# Reshaping a nanobody interface against a CdiI immunity protein

The starting design was a nanobody (VHH) modelled against a CdiI immunity protein domain-containing protein from Variovorax.

Target sequence: MKRYELIENLTEVYFGQDYDYFGETGAEIMAEYRKACTPAELEALRVEIVDFMRSHPDLETDFPRRFERPAQPEDFGSTIREFLESVLAALK

Starting nanobody: QVQLVESGGALVQPGGSLRLSCAASGFISREYIMRWYRQAPGKEREWVAGINNSNGRTKYEDSVKGRFTISRDDARNTVYLQMNSLKPEDTAVYYCAKKVLLPTRYYLDYWGQGTQVTVSS

The two are predicted to dock like this:
């Protein structure tokens, strides 16, 4: 499955089982992610997230069926919507 | 090819100290996570400590916190494990492993051959 590759990588690497090697908070983890990416890659991730959220109104059901559940630090909420919105905010 | 060579394993008395080294050769990426694992006779291999090269963050298994310290020397491409207050239960073959983060956000795992640590009076 090649669509949404950047969301998949974000959840598997940065918010996966090794998440705490990147930071203790979601904001710290996203700072590490931004350091590893070009501006074009950051924009591509933003586009993927916006597209997924528009195409899948029931995020809580559809996201975990497509991707691993992300590790969610407290600052990134407890729902998938909160997680994705927090990632989008960190990409600004 | 990345190669990892552990060294520094020895026989030591309880309460003693050792420093293990994991020297990496081959150039693939500057972004990596280096970990130490250990395997005692008849037991499963277990994670001990790790360090993220890009930010210096460290993580330790509960039973070694406060006794073991992982560190790095980027100039020598070497990661160290300083082991203090050694106990007989620390006896194991110690392995280093390197997870290299590639530019496309995939990764590869590499393993060393291990170095024996024996804690006995």
């Amino acid at each position: 499955m090649k669509r949404y590759e950047l969301i998949e990588n974000l959840t598997e690497v940065y918010f996966g089982q090794d998440y705490d090697y990147f930071g203790e908070t979601g904001a710290e983890i996203m700072a590490e992610y931004r350091k590893a990416c070009t501006p074009a890659e950051l924009e591509a991730l933003r586009v993927e997230i916006v597209d997924f959220m528009r195409s899948h109104p029931d995020l809580e059901t559809d996201f975990p069926r497509r991707f691993e559940r992300p590790a969610q630090p407290e600052d990134f909420g407890s729902t998938i919507r909160e997680f994705l919105e927090s990632v989008l905010a960190a990409l600004k | 090819q990345v190669q990892l060579v552990e060294s520094g394993g020895a026989l030591v008395q309880p309460g003693g100290s050792l420093r293990l080294s994991c020297a990496a050769s081959g150039f693939i990426s500057r972004e990596y996570i280096m970990r130490w694992y250990r395997q005692a006779p008849g037991k499963e291999r277990e994670w001990v400590a790790g360090i993220n090269n890009s930010n210096g963050r460290t993580k330790y298994e509960d039973s070694v916190k406060g006794r073991f310290t992982i560190s790095r020397d980027d100039a020598r491409n070497t990661v160290y494990l300083q082991m203090n207050s050694l106990k007989p239960e620390d006896t194991a073959v110690y392995y280093c492993a390197k997870k290299v983060l590639l530019p496309t956000r995939y990764y590869l795992d590499y393993w060393g051959q291990g170095t024996q640590v024996t804690v006995s009076s």

Every structure and every effect on binding described here was computed, and none was observed in an experiment. Residues are numbered sequentially along each chain, without an antibody numbering scheme.

All three binding loops (CDRs) reached the target. In CDR1, Ile33 lay against target Tyr21, and Arg35 formed a salt bridge with target Asp18. In CDR2, Asn52 and Asn55 hydrogen-bonded to the backbone of that same tyrosine, while Arg57 and Lys59 paired with target Glu28 and Asp20, respectively. In CDR3, Lys99 paired with target Asp18, Leu101 touched target Phe22, and Tyr107 rested on target Val13.

## Around the target's Asp18 and Tyr21

The first mutant changed isoleucine 33 to histidine, asparagine 52 to tyrosine and arginine 57 to histidine, and predicted affinity decreased sharply. All three original residues had touched target Tyr21. The mutant could not be placed reliably, so its contacts were unknown, though losing the arginine's charge beside an acidic surface may have contributed.

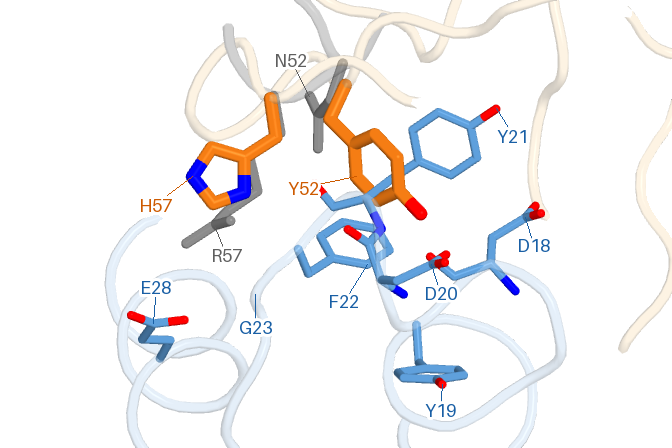
Binder arginine 57 to histidine and asparagine 52 to tyrosine, overlaid on the parent pose near target Tyr21, Phe22 and Glu28, with old side chains gray, new ones orange and target residues blue. Only one of the repeated predictions is pictured each time, with dashes for its possible hydrogen bonds; the discussion ignores those that don't recur across predictions.

Changing asparagine 55 to glycine and tyrosine 107 to proline was predicted to weaken binding. The asparagine had hydrogen-bonded to target Tyr21 and Glu32, and the tyrosine had touched target Val13. Glycine has no side chain to offer such bonds, but no dependable model emerged, and neither substitution could be singled out.

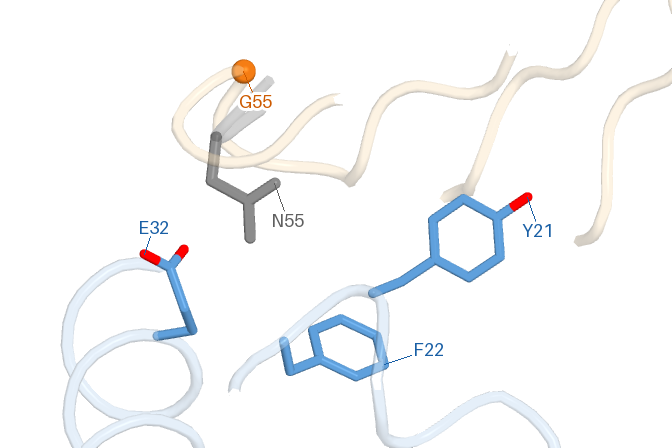
Binder asparagine 55 to glycine, beside target Tyr21, Phe22 and Glu32.

With arginine 35 to tyrosine and leucine 102 to serine, predicted affinity increased greatly. Position 35 traded its salt bridge with target Asp18 for packing against target Tyr21, while Ser102 grazed target Asn9, where leucine had made no lasting contact. Elsewhere, binder Arg30 engaged target Ala36 and Glu41, and binder Ser54 bonded to target Lys35, although binder Lys99 lost its salt bridge. An aromatic neighbor may suit target Tyr21, but the gain belonged to the pair. This mutant became the parent sequence, the base for further substitutions.

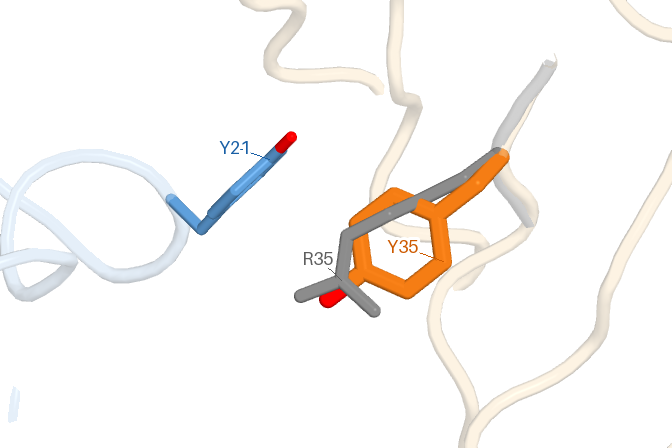
Binder arginine 35 to tyrosine near target Tyr21, with the old binder overlaid on the new pose.

Substituting arginine 57 to asparagine and proline 103 to leucine caused a large decrease in predicted affinity. The arginine had stretched along target residues 20 to 23 and paired with target Glu28, and the proline had nestled against target Leu6, Cys37 and Glu41. The new binding position was uncertain. Lost reach and charge in CDR2, or a less constrained CDR3, were plausible causes.

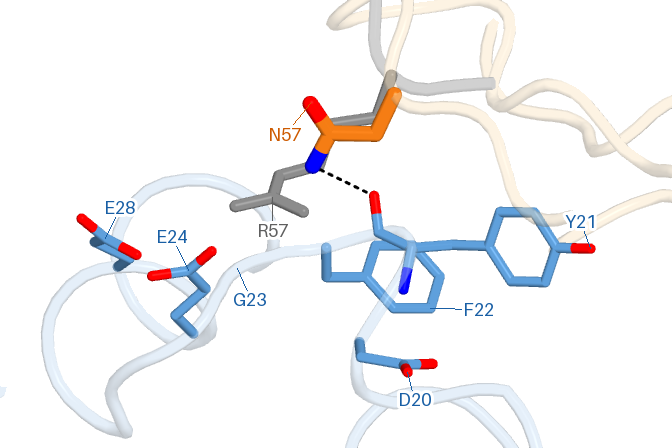
Binder arginine 57 to asparagine, with target Asp20 through Glu24 and Glu28.

A mutant combining asparagine 55 to glycine with tyrosine 106 to proline was predicted to bind far more weakly. Binder Asn55 had contacted target Tyr21 and Glu32, whereas binder Tyr106 had no regular partner. Glycine loosens a backbone and proline restricts it, so either loop might have changed shape, but the complex was too uncertain to tell.

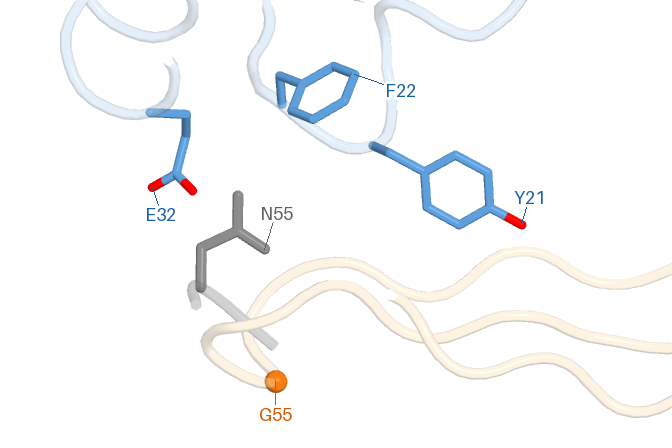
Binder asparagine 55 to glycine, overlaid on the parent pose beside target Tyr21, Phe22 and Glu32.

## The helical face around the target's Phe22 and Ala36

Arginine 30 to lysine, together with tyrosine 106 to serine, left predicted affinity about the same. Lys30 kept neither the arginine's bond to the target Ala36 backbone nor its salt bridge with target Glu41. Ser106 brushed target Glu12 and Val13, and the backbone of binder Ser102 gained a bond to target Asn9. The arginine's contacts thus seemed dispensable or offset. The parent sequence was retained.

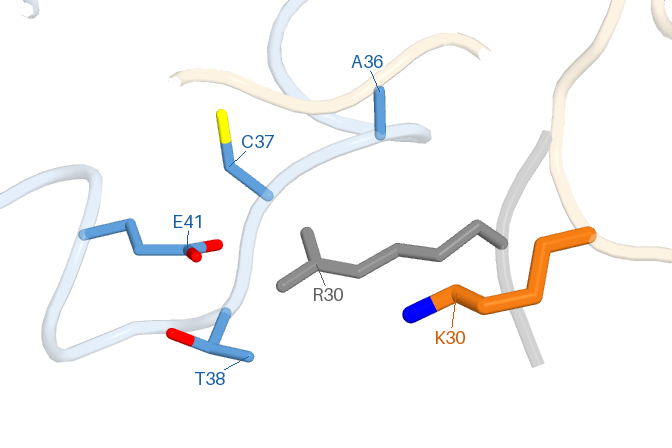
Binder arginine 30 to lysine, near target Ala36, Cys37 and Glu41.

On its own, leucine 101 to isoleucine was predicted to weaken binding greatly. Leucine had touched target Phe22, and isoleucine reached target Val13 and Tyr14 as well. However, binder Glu31 left target Ala36 and sat near the like-charged target Glu32, while binder Ser54 and Arg57 lost hydrogen bonds. Those costs elsewhere may have outweighed the broader local packing.

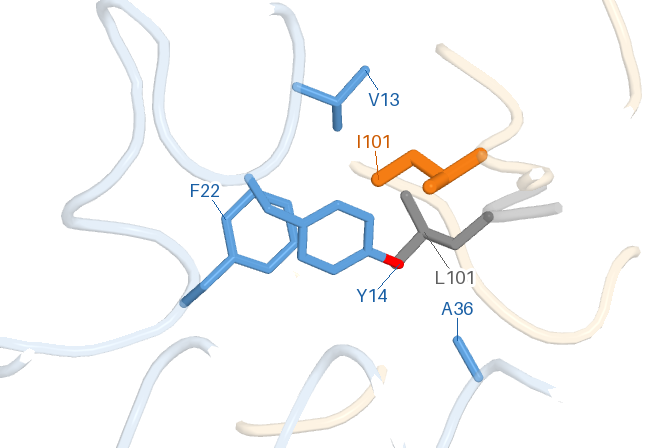
Binder leucine 101 to isoleucine, among target Val13, Tyr14, Phe22 and Ala36.

The combination of glutamate 31 to leucine, isoleucine 33 to valine and serine 54 to proline decreased predicted affinity steeply. In the parent, Glu31 had rested on target Ala36, Ile33 on target Tyr21 and Phe22, and Ser54 had bonded to target Glu32 and Lys35. Valine is shorter than isoleucine and proline lacks serine's hydrogen-bond donors, but without a trustworthy model these remained possible explanations.

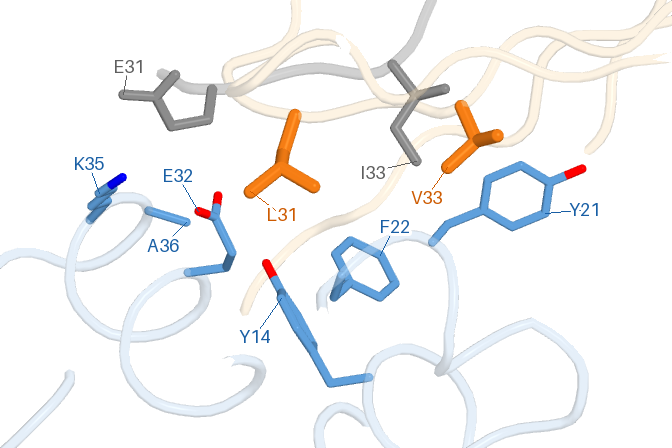
Binder glutamate 31 to leucine and isoleucine 33 to valine, near target Tyr21, Phe22, Glu32 and Ala36.

The combination of glutamate 31 to phenylalanine, asparagine 52 to tyrosine and leucine 101 to isoleucine was predicted to strengthen binding. Phe31 covered target Lys35 as well as Ala36. Tyr52 exchanged a bond to the target backbone for packing against target Tyr21, Phe22 and Glu32, and hydrogen-bonded to that glutamate. Ile101 again spanned target Val13, Tyr14 and Phe22. Binder Tyr35 and Lys99 engaged target Asp18, while binder Arg30 lost its contacts.

Removing the negative charge at position 31 may have made room for an isoleucine that had been costly alone, although no mutant isolated that effect. All three substitutions entered the parent sequence.

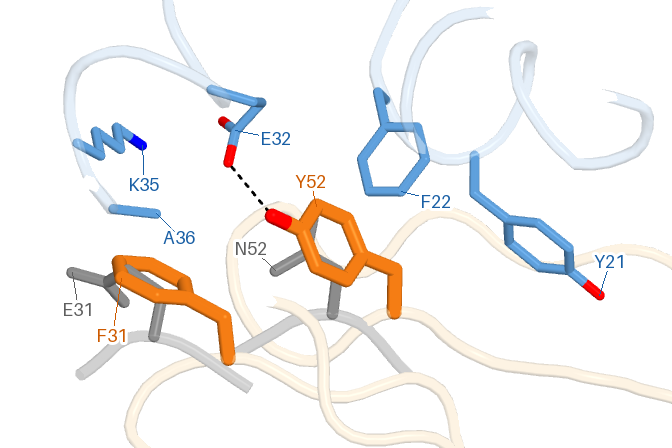
Binder asparagine 52 to tyrosine and glutamate 31 to phenylalanine, with target Tyr21, Phe22, Glu32, Lys35 and Ala36.

After tyrosine 52 to arginine and isoleucine 101 to valine, predicted affinity decreased by a wide margin. Arg52 still touched target Tyr21 and Phe22 and formed a salt bridge with target Glu32, but the smaller Val101 no longer reached target Val13. Binder Tyr35 and Lys99 also let go of target Asp18, which paired with binder Lys59 instead. New salt bridges apparently could not replace the earlier fit.

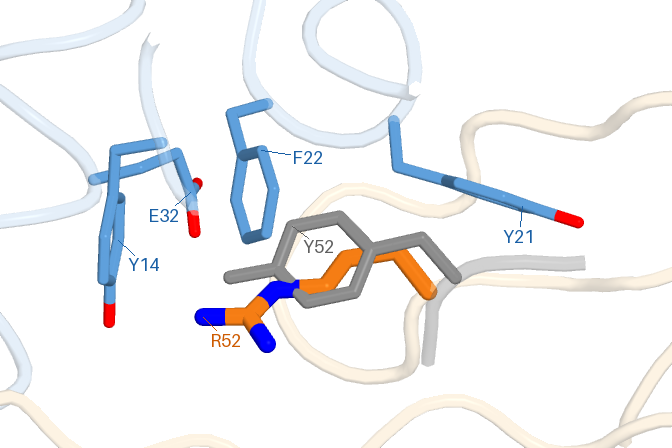
Binder tyrosine 52 to arginine, beside target Tyr14, Tyr21, Phe22 and Glu32.

## The target's first helix and its Glu32 region

Tyrosine 107 to proline, made alone, increased predicted affinity. The tyrosine had no consistent contact in this parent, whereas proline settled against target Val13. Its compact nonpolar ring probably suited the valine and may have steadied CDR3. The same substitution had fared differently in the starting design alongside a glycine at position 55, which shows how context can mask a useful change. Pro107 was carried into the parent sequence.

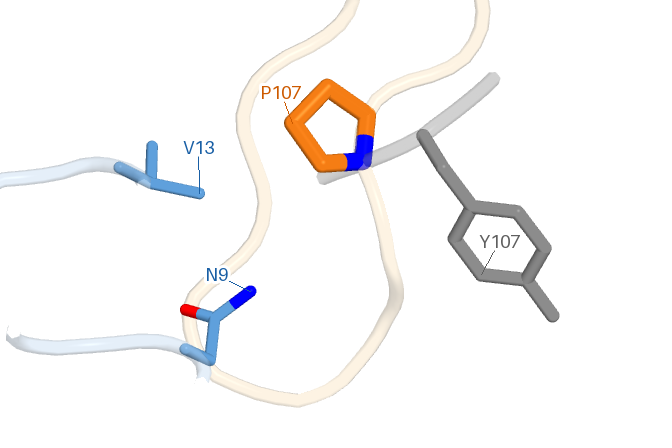
Binder tyrosine 107 to proline, near target Asn9 and Val13.

Pairing tyrosine 52 to leucine with serine 102 to leucine was predicted to weaken binding severely. Leu52 stayed against target Tyr21 and Phe22 but lost target Glu32. Leu102 kept the bond to target Asn9, which used the binder's backbone. Next door, binder Pro103 shifted from target Tyr33 and Ala36 toward Glu41, suggesting that the added bulk had displaced the loop.

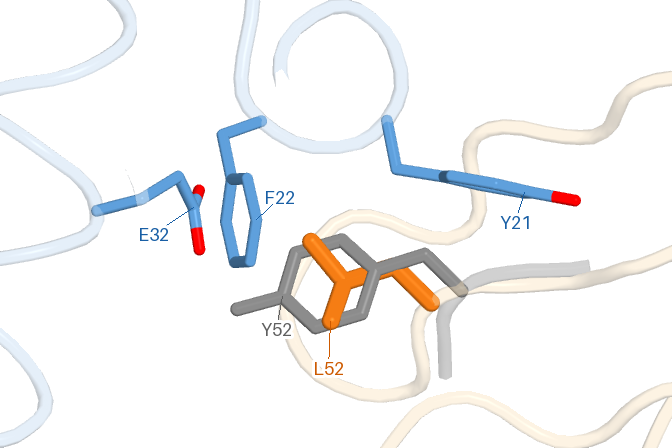
Binder tyrosine 52 to leucine, with target Tyr21, Phe22 and Glu32.

Threonine 104 to isoleucine made little difference to predicted affinity. Both branched side chains lay against target Leu6 and Glu41, so the threonine hydroxyl seemed unnecessary there. The parent sequence kept threonine.

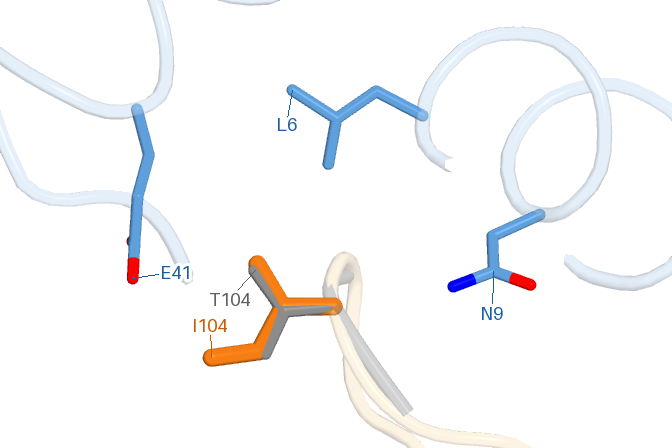
Binder threonine 104 to isoleucine, near target Leu6, Asn9 and Glu41.

With asparagine 55 to aspartate and threonine 104 to asparagine, predicted affinity decreased. Asp55 lost the bond to the target Tyr21 backbone and put a negative charge near target Glu32. Asn104 hydrogen-bonded to target Glu41 but gave up the threonine's packing. Charge repulsion was a likely contributor, though the two substitutions were not separated.

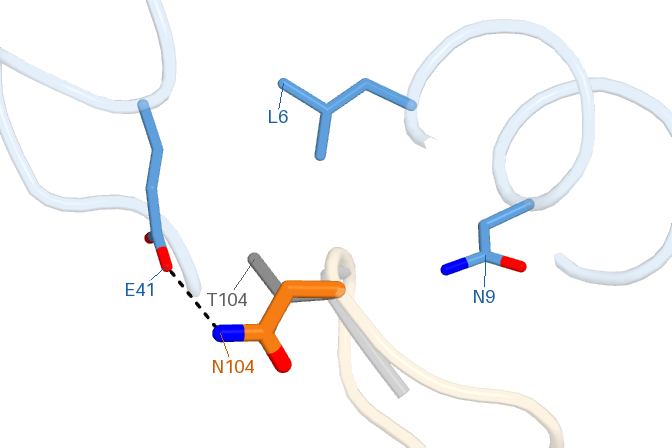
Binder threonine 104 to asparagine, beside target Leu6, Asn9 and Glu41.

## The target's aromatic pair and its acidic neighbors

Changing glycine 50 to glutamine produced a large decrease in predicted affinity. Either residue only skimmed target Tyr21, but in the mutant, binder Ile33, Tyr35 and Lys99 all lost contact with target Asp18. Glycine may have mattered for the space it left, allowing its neighbors to gather around that aspartate.

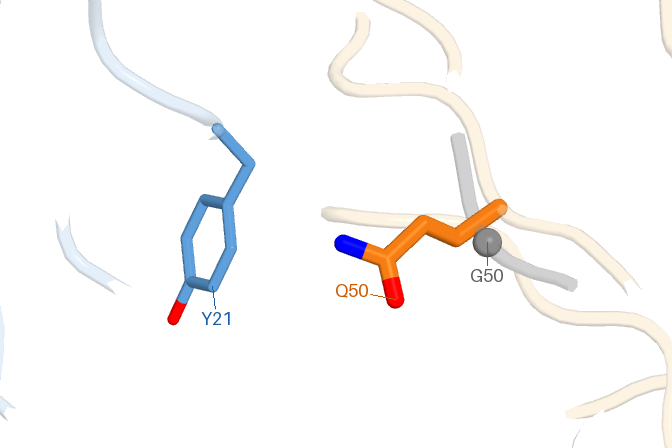
Binder glycine 50 to glutamine, next to target Tyr21.

Tyrosine 52 to leucine, this time alone, was predicted to weaken binding. Leucine again preserved contact with target Tyr21 and Phe22 while losing the packing and hydrogen bond with target Glu32, and binder Ser54 lost its bond to target Lys35. Tyrosine's length and hydroxyl thus appeared useful. The decrease was milder than when Leu102 accompanied it, implying that Leu102 had added its own cost.

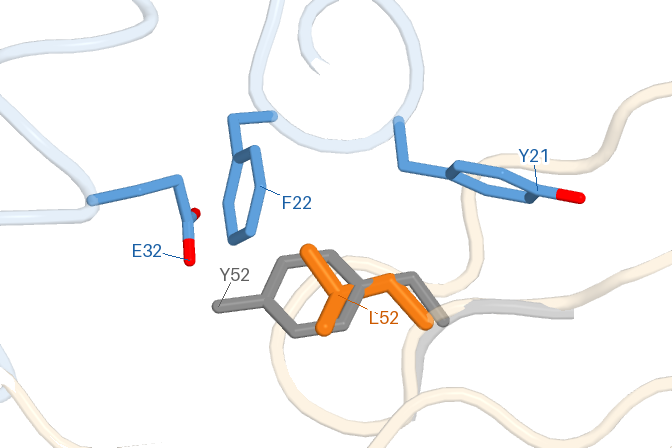
Binder tyrosine 52 to leucine, beside target Tyr21, Phe22 and Glu32.

A mutant carrying lysine 99 to glutamine, isoleucine 101 to leucine and serine 102 to leucine had decreased predicted affinity. Neutral Gln99 lost the salt bridge with target Asp18, and binder Ile33 and Tyr35 lost that partner too. Leu101 retained target Phe22 but not Val13 or Tyr14, while Leu102 kept its backbone bond to target Asn9. Lost charge pairing and reduced packing could both have contributed.

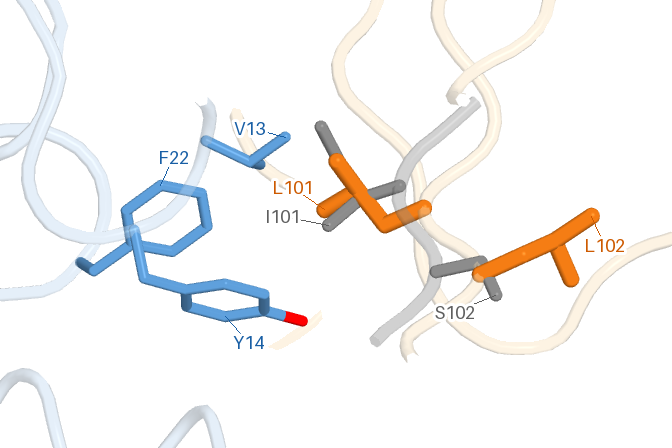
Binder isoleucine 101 to leucine and serine 102 to leucine, with target Val13, Tyr14 and Phe22.

Asparagine 55 to phenylalanine was expected to weaken binding. The ring leaned on target Glu32 but could not reproduce the amide's bond to the target Tyr21 backbone, and binder Ser54 lost its bond to target Lys35. The position seemed to prefer a neutral hydrogen-bond donor, consistent with the glycine and aspartate mutants.

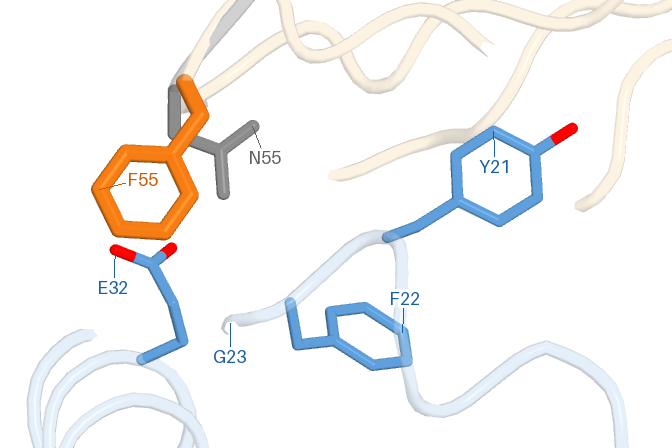
Binder asparagine 55 to phenylalanine, near target Tyr21, Phe22, Gly23 and Glu32.

For lysine 59 to tryptophan, predicted affinity decreased. Tryptophan maintained packing with target Asp20 and Tyr21, but replaced the salt bridge to that aspartate with a hydrogen bond to its backbone. A positive charge probably served this acidic edge better than a large ring.

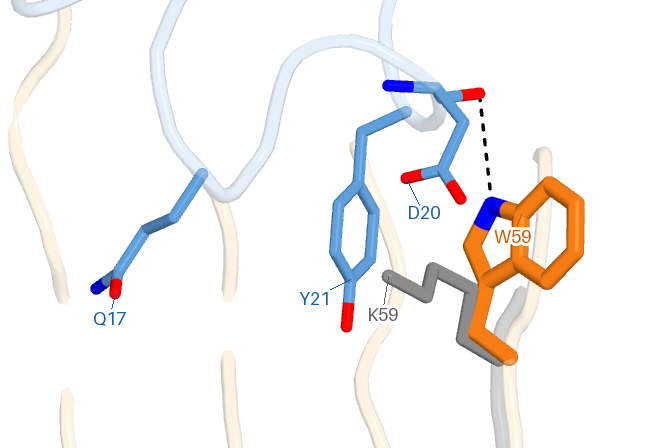
Binder lysine 59 to tryptophan, with target Gln17, Asp20 and Tyr21.

## The whole interface

The best design overall was the parent sequence that acquired Pro107, and its predicted affinity was far higher than that of the start. It carried six substitutions: glutamate 31 to phenylalanine, arginine 35 to tyrosine, asparagine 52 to tyrosine, leucine 101 to isoleucine, leucine 102 to serine and tyrosine 107 to proline. Its interface was modelled with confidence.

Final nanobody: QVQLVESGGALVQPGGSLRLSCAASGFISRFYIMYWYRQAPGKEREWVAGIYNSNGRTKYEDSVKGRFTISRDDARNTVYLQMNSLKPEDTAVYYCAKKVISPTRYPLDYWGQGTQVTVSS

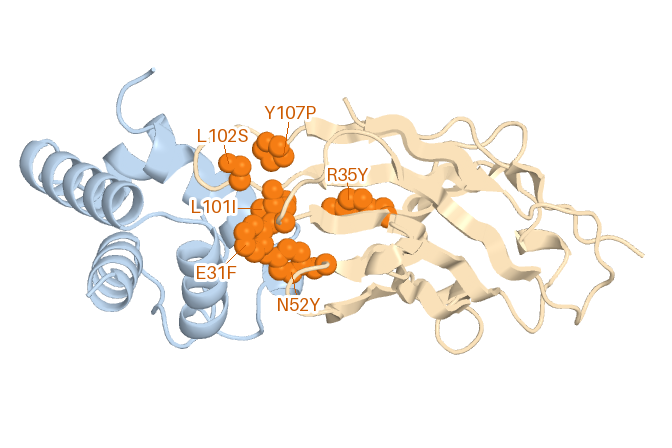
The whole final complex, with the target pale blue, the binder pale orange and side chains that differ from the start as orange spheres.

The predictions favored a binder that surrounded the target's Tyr21 and Phe22 while satisfying the nearby acids. Binder Ile33, Tyr35 and Tyr52 supplied packing, with the tyrosines also bonding to target Asp18 and Glu32, respectively. Positive side chains at binder positions 57, 59 and 99 met target Glu24, Asp20 and Asp18, and small neutral polar residues at binder positions 54 and 55 supplied hydrogen bonds.

Along the helices, the favored binder placed Phe31 over target Lys35 and Ala36, and Pro107 on target Val13, with a small residue at position 102 and proline at 103. Its Ile101 was favored only in company with Phe31 and Tyr52, while position 104 accepted threonine or isoleucine.

The predictions argued against negative charge near target Glu32, added bulk at binder positions 50 and 102, removing the positive charges that faced the target's Asp18 to Glu24 stretch, and trading the hydrogen bonds of binder Tyr52 or Asn55 for nonpolar contact alone.